# Refining a minibinder against Ycf35

The target is the Ycf35 protein from Cyanophyceae, or possibly one domain of it. Its binding site combines a β-strand near the end of the chain with the face of a neighbouring helix.

Target sequence: MSHFTTVRLELKNRAVLKATLEQLGFTVALDAAVRGYKGETTRADLVVRRPGGYDIGFRRVGDHLEMVADFWGVGSSAERLLAPIRQRYARNVLIETAAAQGFTVESEQVGEAGEVRVVIARWA

Starting minibinder, 79 residues: MARRRRRLDPNFVGLVYEVWPDGDIDLIDFNANGRFVFNRGNADDIQFVPDGDVTLEQIRAIVRAGLRRKRRRLRRARR

Structure prediction before any mutation:
């Protein structure tokens, strides 16, 4: 019996998500099987490969993305991964949007509460 | 090169954002004419306001709101 479960994400841009996962150091496969318990699989657009065979997938549902995994095997580590993914994704969208307006990143620093301070600038 | 000193040239625009673990982005400081501002929101709803659409007073209000949200987040983090 498969125990794959999904978590809805407030993320819409698959290309930015792929870049985000790679920047965080994950090995990412495209249009691949998400491995679960006892060789069970499901399909996803992006698959984070993990040692031991409990992968984490991401796939489009409507206008957003969802995470899919066998949470019996992945456990609470899926939720612990989402915070850095959400934060890096947001940082990536900020920088992309700013660059389209001519801004560049002048500095990037992490604060006491884990917030990322990004200074952008341009000449008018 | 100057350290963290902001330029006083009127053609220089500097914006300071904070990106939070939940994915929210707040404007918390700015320099010069304040010609481009993010609205607070999640990552996929961010947009820059075009030149001339906001006053300095409006940008200052946005910054004050961002700093207020930062103070609230810092209180929760200490818990």
């Amino acid at each position: 019996m498969s125990h794959f479960t999904t978590v809805r994400l407030e993320l819409k841009n698959r290309a930015v998500l792929k870049a985000t996962l790679e920047q965080l150091g994950f090995t990412v496969a495209l249009d691949a099987a998400v491995r679960g318990y006892k060789g069970e699989t499901t399909r996803a657009d992006l698959v984070v490969r993990r040692p031991g065979g409990y992968d984490i997938g991401f796939r489009r549902v409507g206008d957003h993305l969802e995470m899919v995994a066998d949470f019996w095997g992945v456990g609470s580590s899926a939720e612990r991964l989402l915070a850095p993914i959400r934060q890096r994704y947001a940082r990536n969208v900020l920088i992309e949007t700013a660059a389209a307006q001519g801004f560049t990143v002048e500095s990037e620093q992490v604060g006491e509460a884990g917030e990322v301070r990004v200074v952008i600038a341009r000449w008018a | 090169m100057a350290r963290r000193r902001r330029r006083l040239d009127p053609n220089f625009v500097g914006l300071v954002y904070e990106v939070w673990p939940d994915g929210d982005i707040d404007l918390i400081d700015f320099n010069a004419n304040g010609r481009f501002v993010f609205n607070r929101g999640n990552a996929d709803d961010i947009q820059f306001v075009p030149d001339g659409d906001v006053t300095l007073e409006q940008i200052r209000a946005i910054v004050r709101a961002g700093l207020r949200r930062k103070r609230r987040r810092l209180r929760r983090a200490r818990r």

The binder's first strand pairs with the target through backbone hydrogen bonds to target Val116, Val118, Ile120 and Arg122, while binder side chains reach Ala90 and Leu94 on the target helix. All structures and binding effects here, however plausible, are computed rather than measured.

Each candidate adds substitutions to the incumbent, the best design so far, and they are carried forward only if predicted binding improves.

## 1. F12L+W20E

F12L+W20E is worth a look, because it is predicted to impair binding. Binder Phe12 lies against target Ala121 and Trp123, whereas leucine trades Trp123 for Arg122. Binder Trp20 covers target Ala113 and Glu115, but glutamate only grazes the surface. Losing two aromatic rings and placing an acid near Glu115 may both contribute.

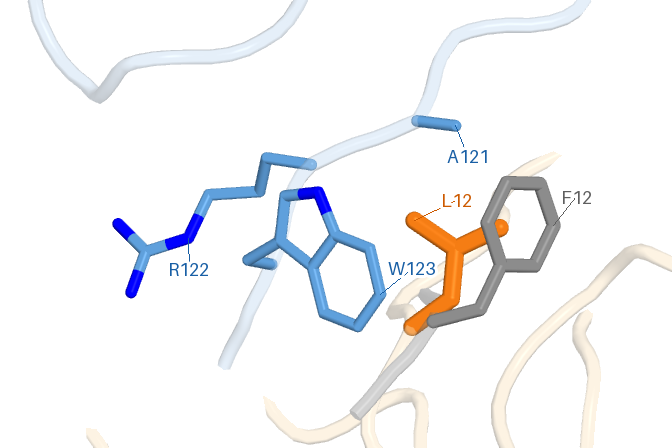
F12L is shown beside target Ala121, Arg122 and Trp123, with the old side chain gray, the new one orange and target residues blue. The close-ups each come from a single predicted structure, whose polar contacts are dashed; the discussion ignores those that don't recur across predictions.

## 2. V19A+D22Q

One would expect the V19A+D22Q variant to bind far more weakly than the incumbent. Binder Val19 hydrogen-bonds to the target strand at Val116 while nestling against the helix at Gln87, Ala90 and Arg91. Binder Asp22 merely brushes target Arg86. The variant has no reliable bound arrangement, plausibly because alanine underfills the space between strand and helix.

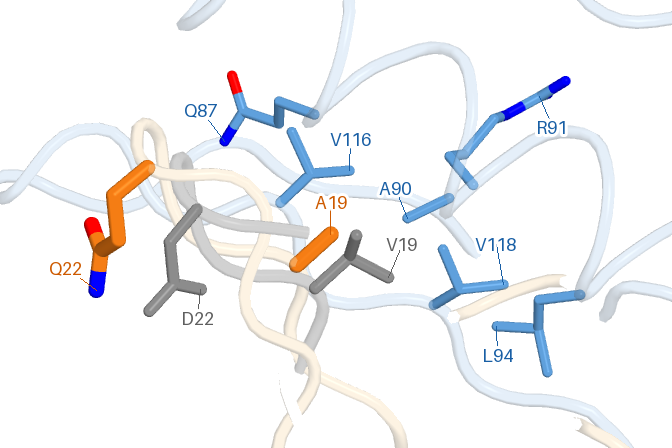
V19A+D22Q is shown with target Gln87, Ala90, Arg91 and Val116.

## 3. G14L+F48R

Computationally, the binder carrying G14L+F48R binds more favorably than the incumbent, and both substitutions are carried forward. Binder Gly14 has no side chain to offer, but Leu14 rests on target Val119 and Ala121. Binder Arg48 largely gives up the contacts of Phe48 with target Gln101 and Phe103. Elsewhere, binder Arg6 gains a salt bridge to target Glu106 and leans on Trp123. Leucine is a likely contributor, since it covers nonpolar surface and suits a strand better than glycine, though the pair does not isolate it.

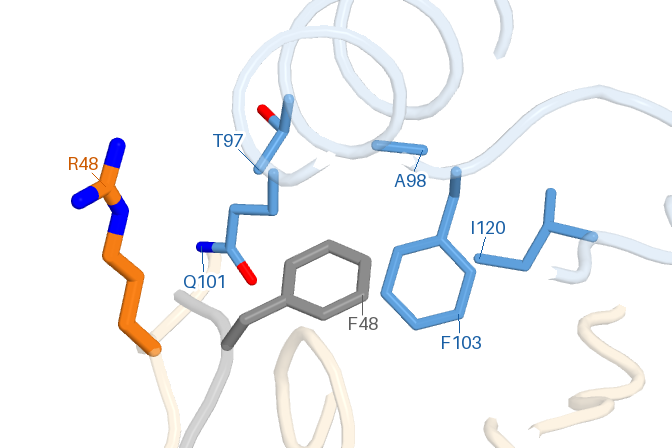
F48R is shown with target Thr97, Ala98, Gln101 and Phe103.

## 4. E18T+D22F

If E18T+D22F is applied, predicted binding drops steeply. Binder Glu18 forms a salt bridge with target Arg117, which threonine cannot supply, while Phe22 puts a hydrophobic ring at the polar rim near target Arg86. Either could matter, but the variant cannot be placed on the target with confidence.

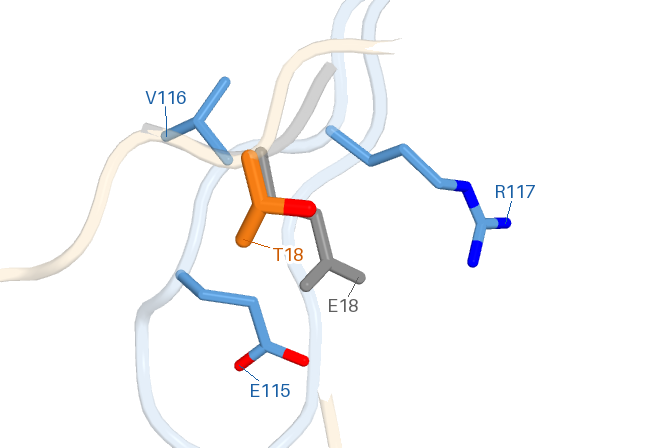
E18T is shown with target Glu115, Val116 and Arg117.

## 5. I28N+F38Y

I28N+F38Y renders the design a far weaker binder in the prediction. Binder Phe38 sits against target Leu94 and Thr97, where an added hydroxyl may be hard to accommodate. Binder Ile28 scarcely reaches target Arg117, so asparagine might instead unsettle the binder's own second strand. No dependable complex emerges to test either idea.

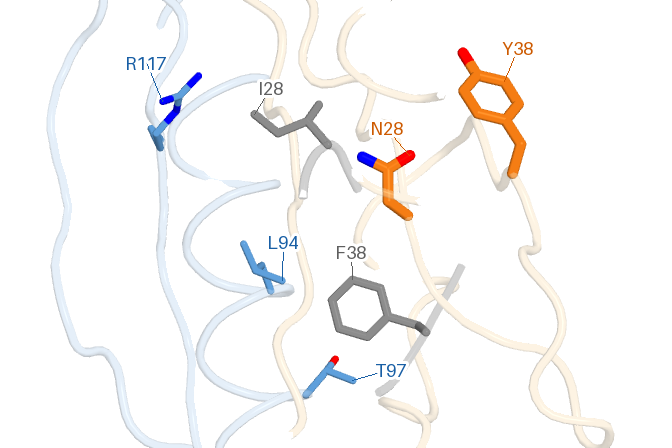
I28N+F38Y is laid onto the earlier design's pose, beside target Leu94, Thr97 and Arg117.

## 6. V16L+D22T

V16L+D22T deserves attention, because it weakens modelled binding. Binder Val16 fits against target Arg117 and Val119, yet the larger leucine only skims them. Binder position 22 stays marginal to target Arg86. The likely lesson is that shape matters: valine branches close to the backbone, which favors a strand and keeps its bulk compact.

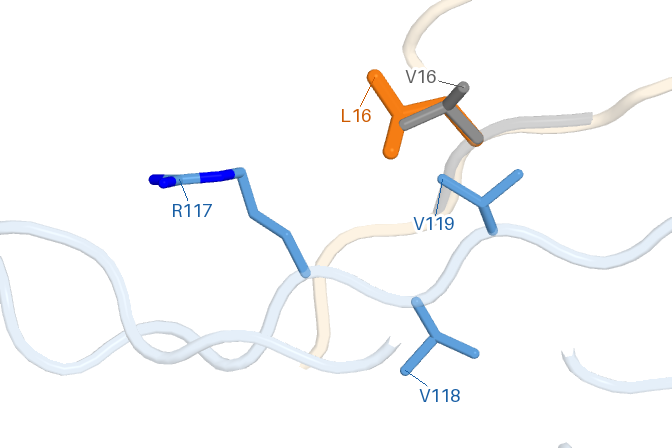
V16L is shown with target Arg117, Val118 and Val119.

## 7. V13T+Y17F+L56P

One would expect V13T+Y17F+L56P to bind more tightly than the incumbent, and all three substitutions are kept. Binder Thr13 retains valine's contacts with target Phe103 and Arg122. Binder Phe17 retains tyrosine's with target Leu94, Val118 and Ile120, a nonpolar patch that may prefer a ring without a hydroxyl. Binder position 56 makes no lasting contact either way.

The contact changes lie in the binder's loop residues. Val37 and Asn39 gain backbone hydrogen bonds to target Arg122 and Gln101, respectively, and binder Phe38 exchanges target Leu94 for Phe103. No single substitution can take the credit.

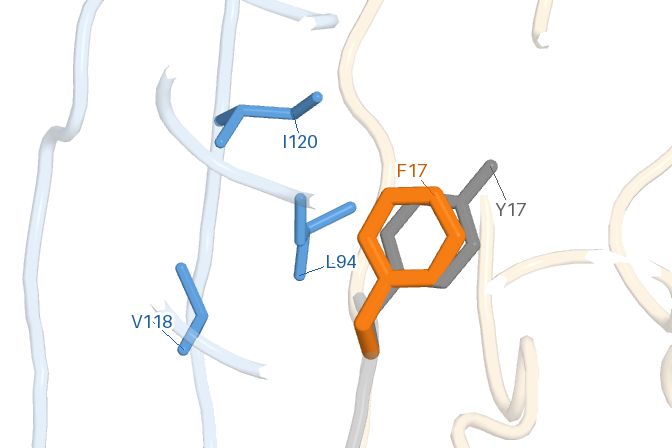
Y17F is shown with target Leu94, Val118 and Ile120.

## 8. F17R+V37Q+K70I

Computationally, the binder carrying F17R+V37Q+K70I binds much less favorably than the incumbent, with no trustworthy docked position. Ile70 removes a binder lysine that sits near the like charge of target Arg117, and Gln37 alters a hydrogen-bonded binder loop residue. The likeliest problem is binder Arg17, which would bring a charge against target Leu94 and Ile120.

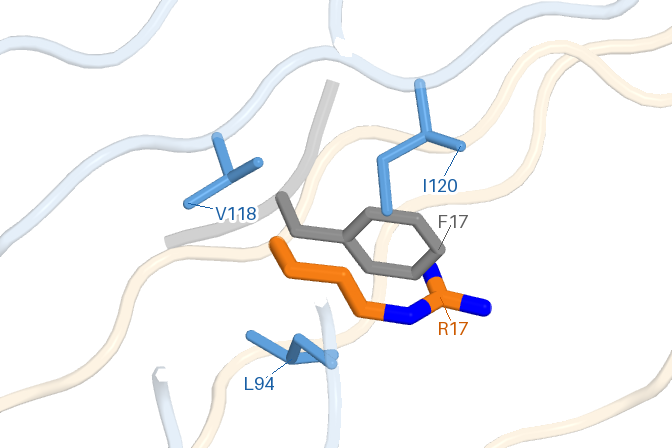
F17R is shown with target Leu94, Val118 and Ile120.

## 9. R7L+E18L+F38Y

If R7L+E18L+F38Y is applied, computed binding falls sharply. Binder Leu18 still touches target Arg117 but cannot form the salt bridge, and binder Tyr38 loses phenylalanine's hold on target Ala98 and Phe103. Binder position 7 has no stable contact before or after, so the other two substitutions are the stronger suspects.

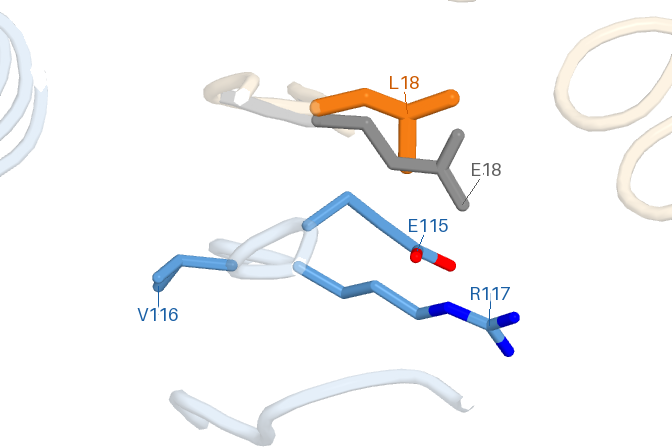
E18L is shown with target Glu115, Val116 and Arg117.

## 10. E18D+I59V

E18D+I59V leaves the binder with far lower predicted affinity. Binder Asp18 preserves the salt bridge to target Arg117 but no longer packs along that residue, and binder position 59 stays off the interface. The hydrogen bonds from binder Val37 and Asn39 also disappear. Glutamate's length may therefore matter alongside its charge, although an effect of I59V on the fold remains possible.

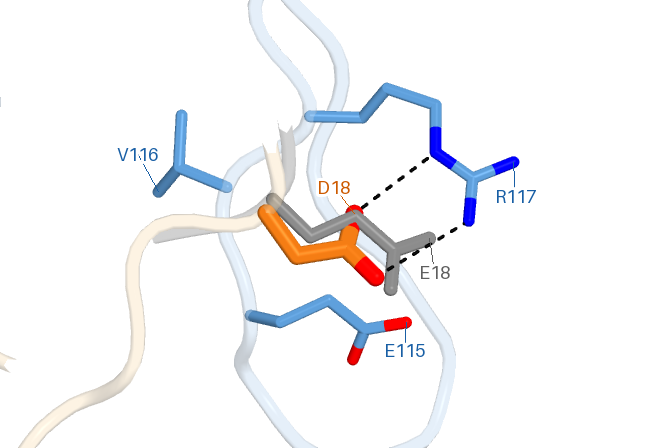
E18D is shown with target Glu115, Val116 and Arg117.

## 11. P21Q+G23M

P21Q+G23M is instructive, because it is predicted to impair binding severely. Binder Pro21 rests on target Gly114, and binder Gly23 lies just within reach of the target helix. Proline and glycine often shape tight turns, so replacing both may distort the link between the binder's strands. The variant's placement is too uncertain to confirm this.

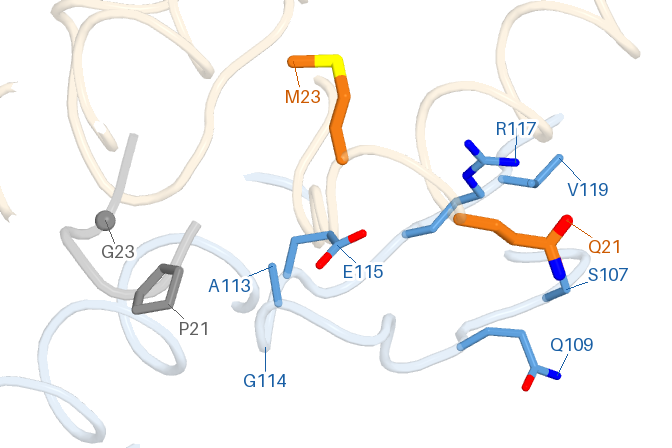
P21Q+G23M is laid onto the earlier design's pose, with target Ala113, Gly114 and Glu115.

## 12. M1R+T13V+L14A

One would expect M1R+T13V+L14A to bind much more weakly than the incumbent. Binder position 1 has no lasting contact, and Val13 keeps the contacts of Thr13. Binder Ala14, however, loses leucine's packing against target Val119 and Ala121, and the salt bridge from binder Glu18 goes too. This supports a role for a sizeable nonpolar side chain at position 14.

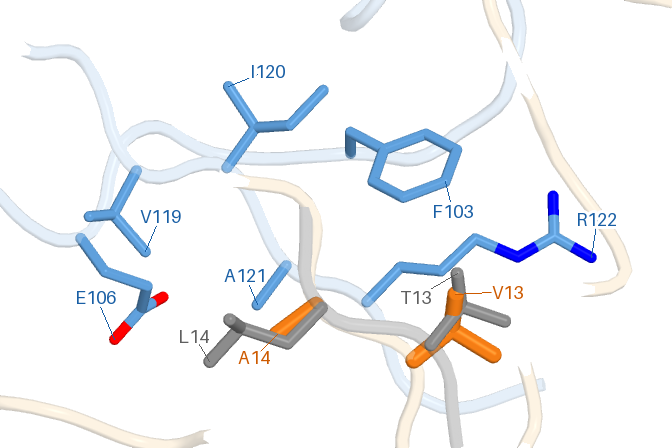
T13V+L14A is shown with target Phe103, Val119, Ala121 and Arg122.

## 13. E18D+F38E

Computationally, the binder carrying E18D+F38E binds far less favorably than the incumbent. Binder Asp18 again keeps its salt bridge but loses packing, while Glu38 abandons target Ala98 and Phe103, presumably because a carboxylate is poorly suited to nonpolar surface. The binder shifts, and its Asp44 loses a salt bridge to target Lys12.

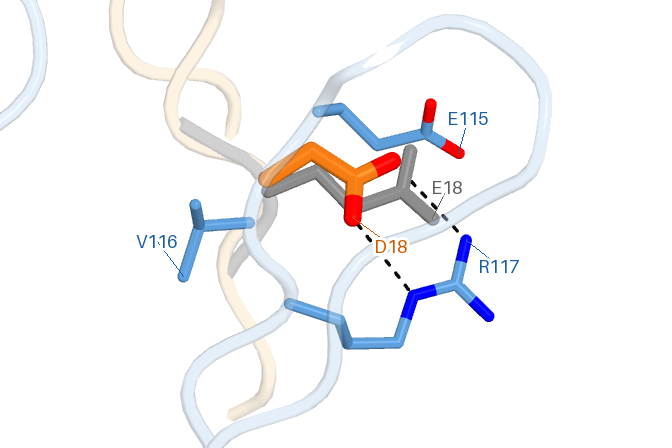
E18D is shown beside target Glu115, Val116 and Arg117.

## 14. L15V+V16W+W20R

If L15V+V16W+W20R is applied, modelled binding goes down steeply. Binder Val15 keeps leucine's partners, but Trp16 loses contact with target Arg117. Binder Arg20 makes a backbone hydrogen bond to target Gln87 while surrendering tryptophan's packing on Ala113 and Glu115. Offering a positive charge near target Glu115 apparently does not make up for the lost fit.

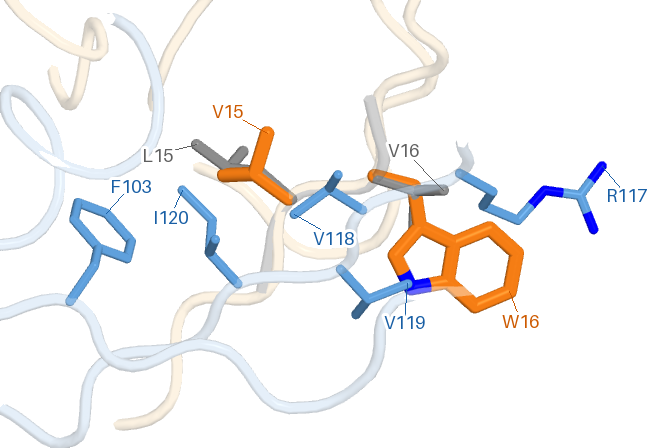
L15V+V16W is shown with target Phe103, Arg117, Val119 and Ile120.

## 15. F17Y+V19N+I46L

F17Y+V19N+I46L renders the binder much less potent in the prediction, and no convincing complex forms. Binder Tyr17 is compatible with docking in earlier designs, so suspicion falls mainly on Asn19, a polar replacement for the valine tucked against target Ala90. Reshaping binder Ile46, which meets target Leu94 and Thr97, could add to the cost.

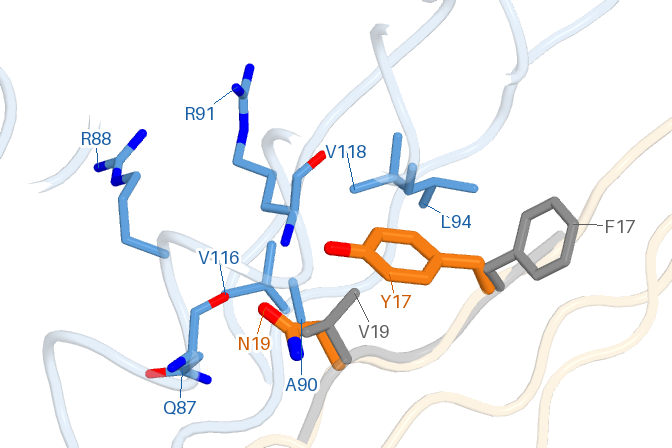
F17Y+V19N is shown with target Gln87, Ala90, Leu94 and Val116.

## 16. N11Y+F12M+F38Y

N11Y+F12M+F38Y merits a look, because it greatly reduces computed binding. Binder Met12 keeps phenylalanine's partners, but Tyr11 loses the backbone hydrogen bond to target Ala124, which may fray the strand pairing. Binder Tyr38 again fails to settle on the target, reinforcing the inference that its hydroxyl is unwelcome.

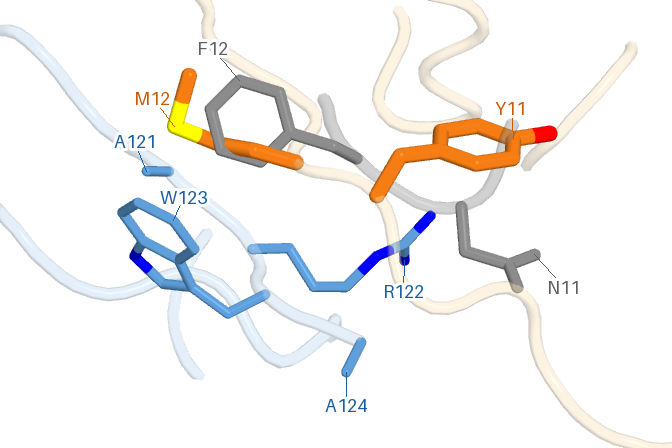
N11Y+F12M is shown with target Ala121, Arg122, Trp123 and Ala124.

## 17. F12Y+N39H+I46M

One would expect F12Y+N39H+I46M to bind far more weakly than the incumbent. Binder Tyr12 preserves its packing and adds a hydrogen bond to target Glu106. However, binder His39 loses the bond to target Gln101, and binder Met46 leaves target Leu94 and Thr97 for Val93. These loop losses seem to outweigh any benefit from the new bond.

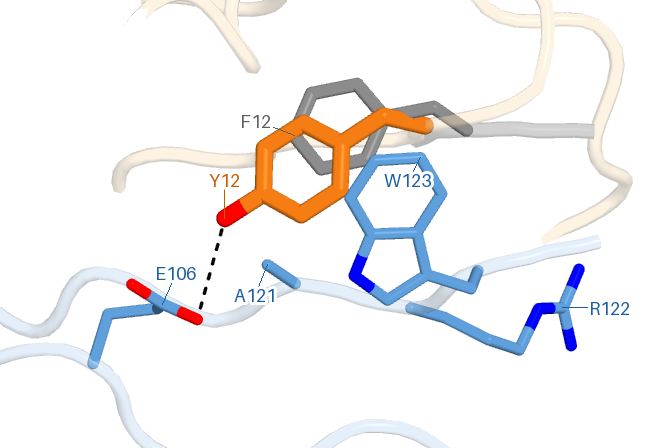
F12Y is shown with target Glu106, Ala121 and Trp123.

## 18. R3K+F12L

Computationally, the binder carrying R3K+F12L binds much less favorably than the incumbent. Binder Lys3 loses a glancing contact with target Glu106, and binder Leu12 keeps target Trp123 but not Ala121. Polar interactions from binder Val37, Asn39 and Asp44 also vanish. The modest local changes do not fully explain so large a drop.

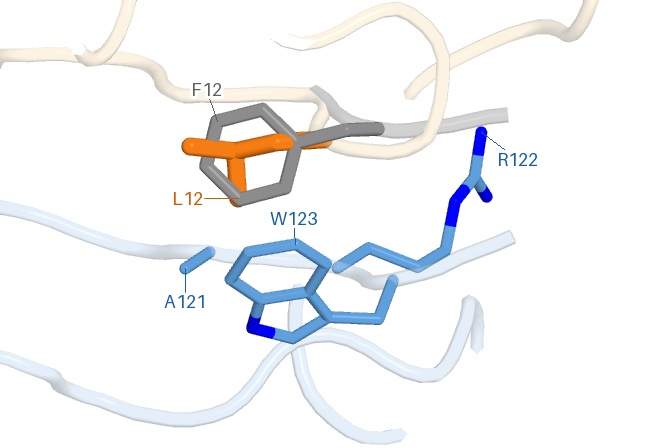
F12L is shown with target Ala121, Arg122 and Trp123.

## 19. T13R+G23Y+R40L

If T13R+G23Y+R40L is applied, predicted binding falls steeply, and the bound arrangement becomes uncertain. Binder Arg13 would bring positive charge near target Phe103 and Arg122, while binder Tyr23 may crowd the target helix. Binder Arg40 only grazes target Thr97, so its contacts say little about the effect of leucine.

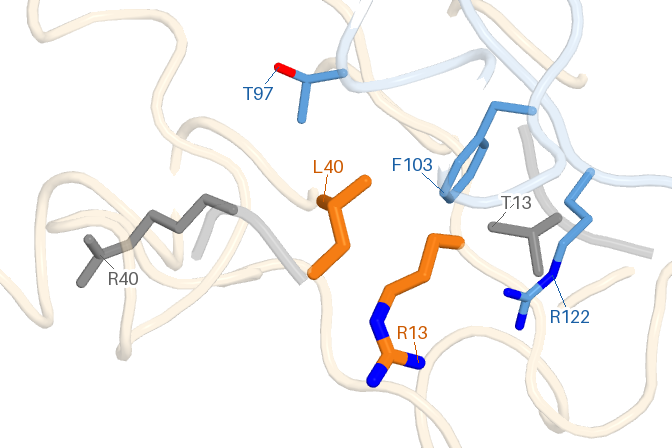
T13R+R40L is shown with target Thr97, Phe103 and Arg122.

## What this target wants from a binder

The best design is candidate 7, which carries V13T+G14L+Y17F+F48R+L56P. It is predicted to bind far better than the starting design, and its interface is modelled with confidence.

Final sequence: MARRRRRLDPNFTLLVFEVWPDGDIDLIDFNANGRFVFNRGNADDIQRVPDGDVTPEQIRAIVRAGLRRKRRRLRRARR

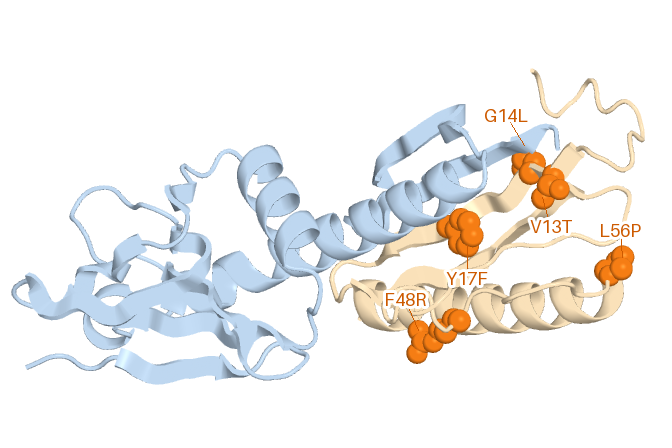
The whole final complex is shown with the target pale blue, the binder pale orange and side chains that differ from the start as orange spheres.

The predictions favor a binder strand that pairs with the target backbone between Val116 and Ala124. Because every candidate combines substitutions, preferences at individual positions remain inferences. On one face of that strand, binder Leu15, Phe17 and Val19 supply hydrophobic side chains for target Phe103, Ile120, Leu94 and Ala90. On the other, the favored binder pattern is aromatic Phe12 and Trp20, a substantial nonpolar Leu14, a compact Val16, and Glu18, which has both the charge and the length to engage target Arg117.

Beyond the strand, the predictions favor nonpolar Phe38 and Ile46 in the binder, reaching the target helix, along with backbone hydrogen bonds from binder Val37 and Asn39 and a salt bridge from binder Asp44 to target Lys12.

The binder changes they discourage are a charge at position 17, a smaller or polar residue at 19, extra bulk at 16, a hydroxyl or acid at 38, and replacement of Pro21 or Gly23 around the turn. Even conservative exchanges such as E18D and F38Y call for caution, since every candidate containing either is predicted to bind far more weakly.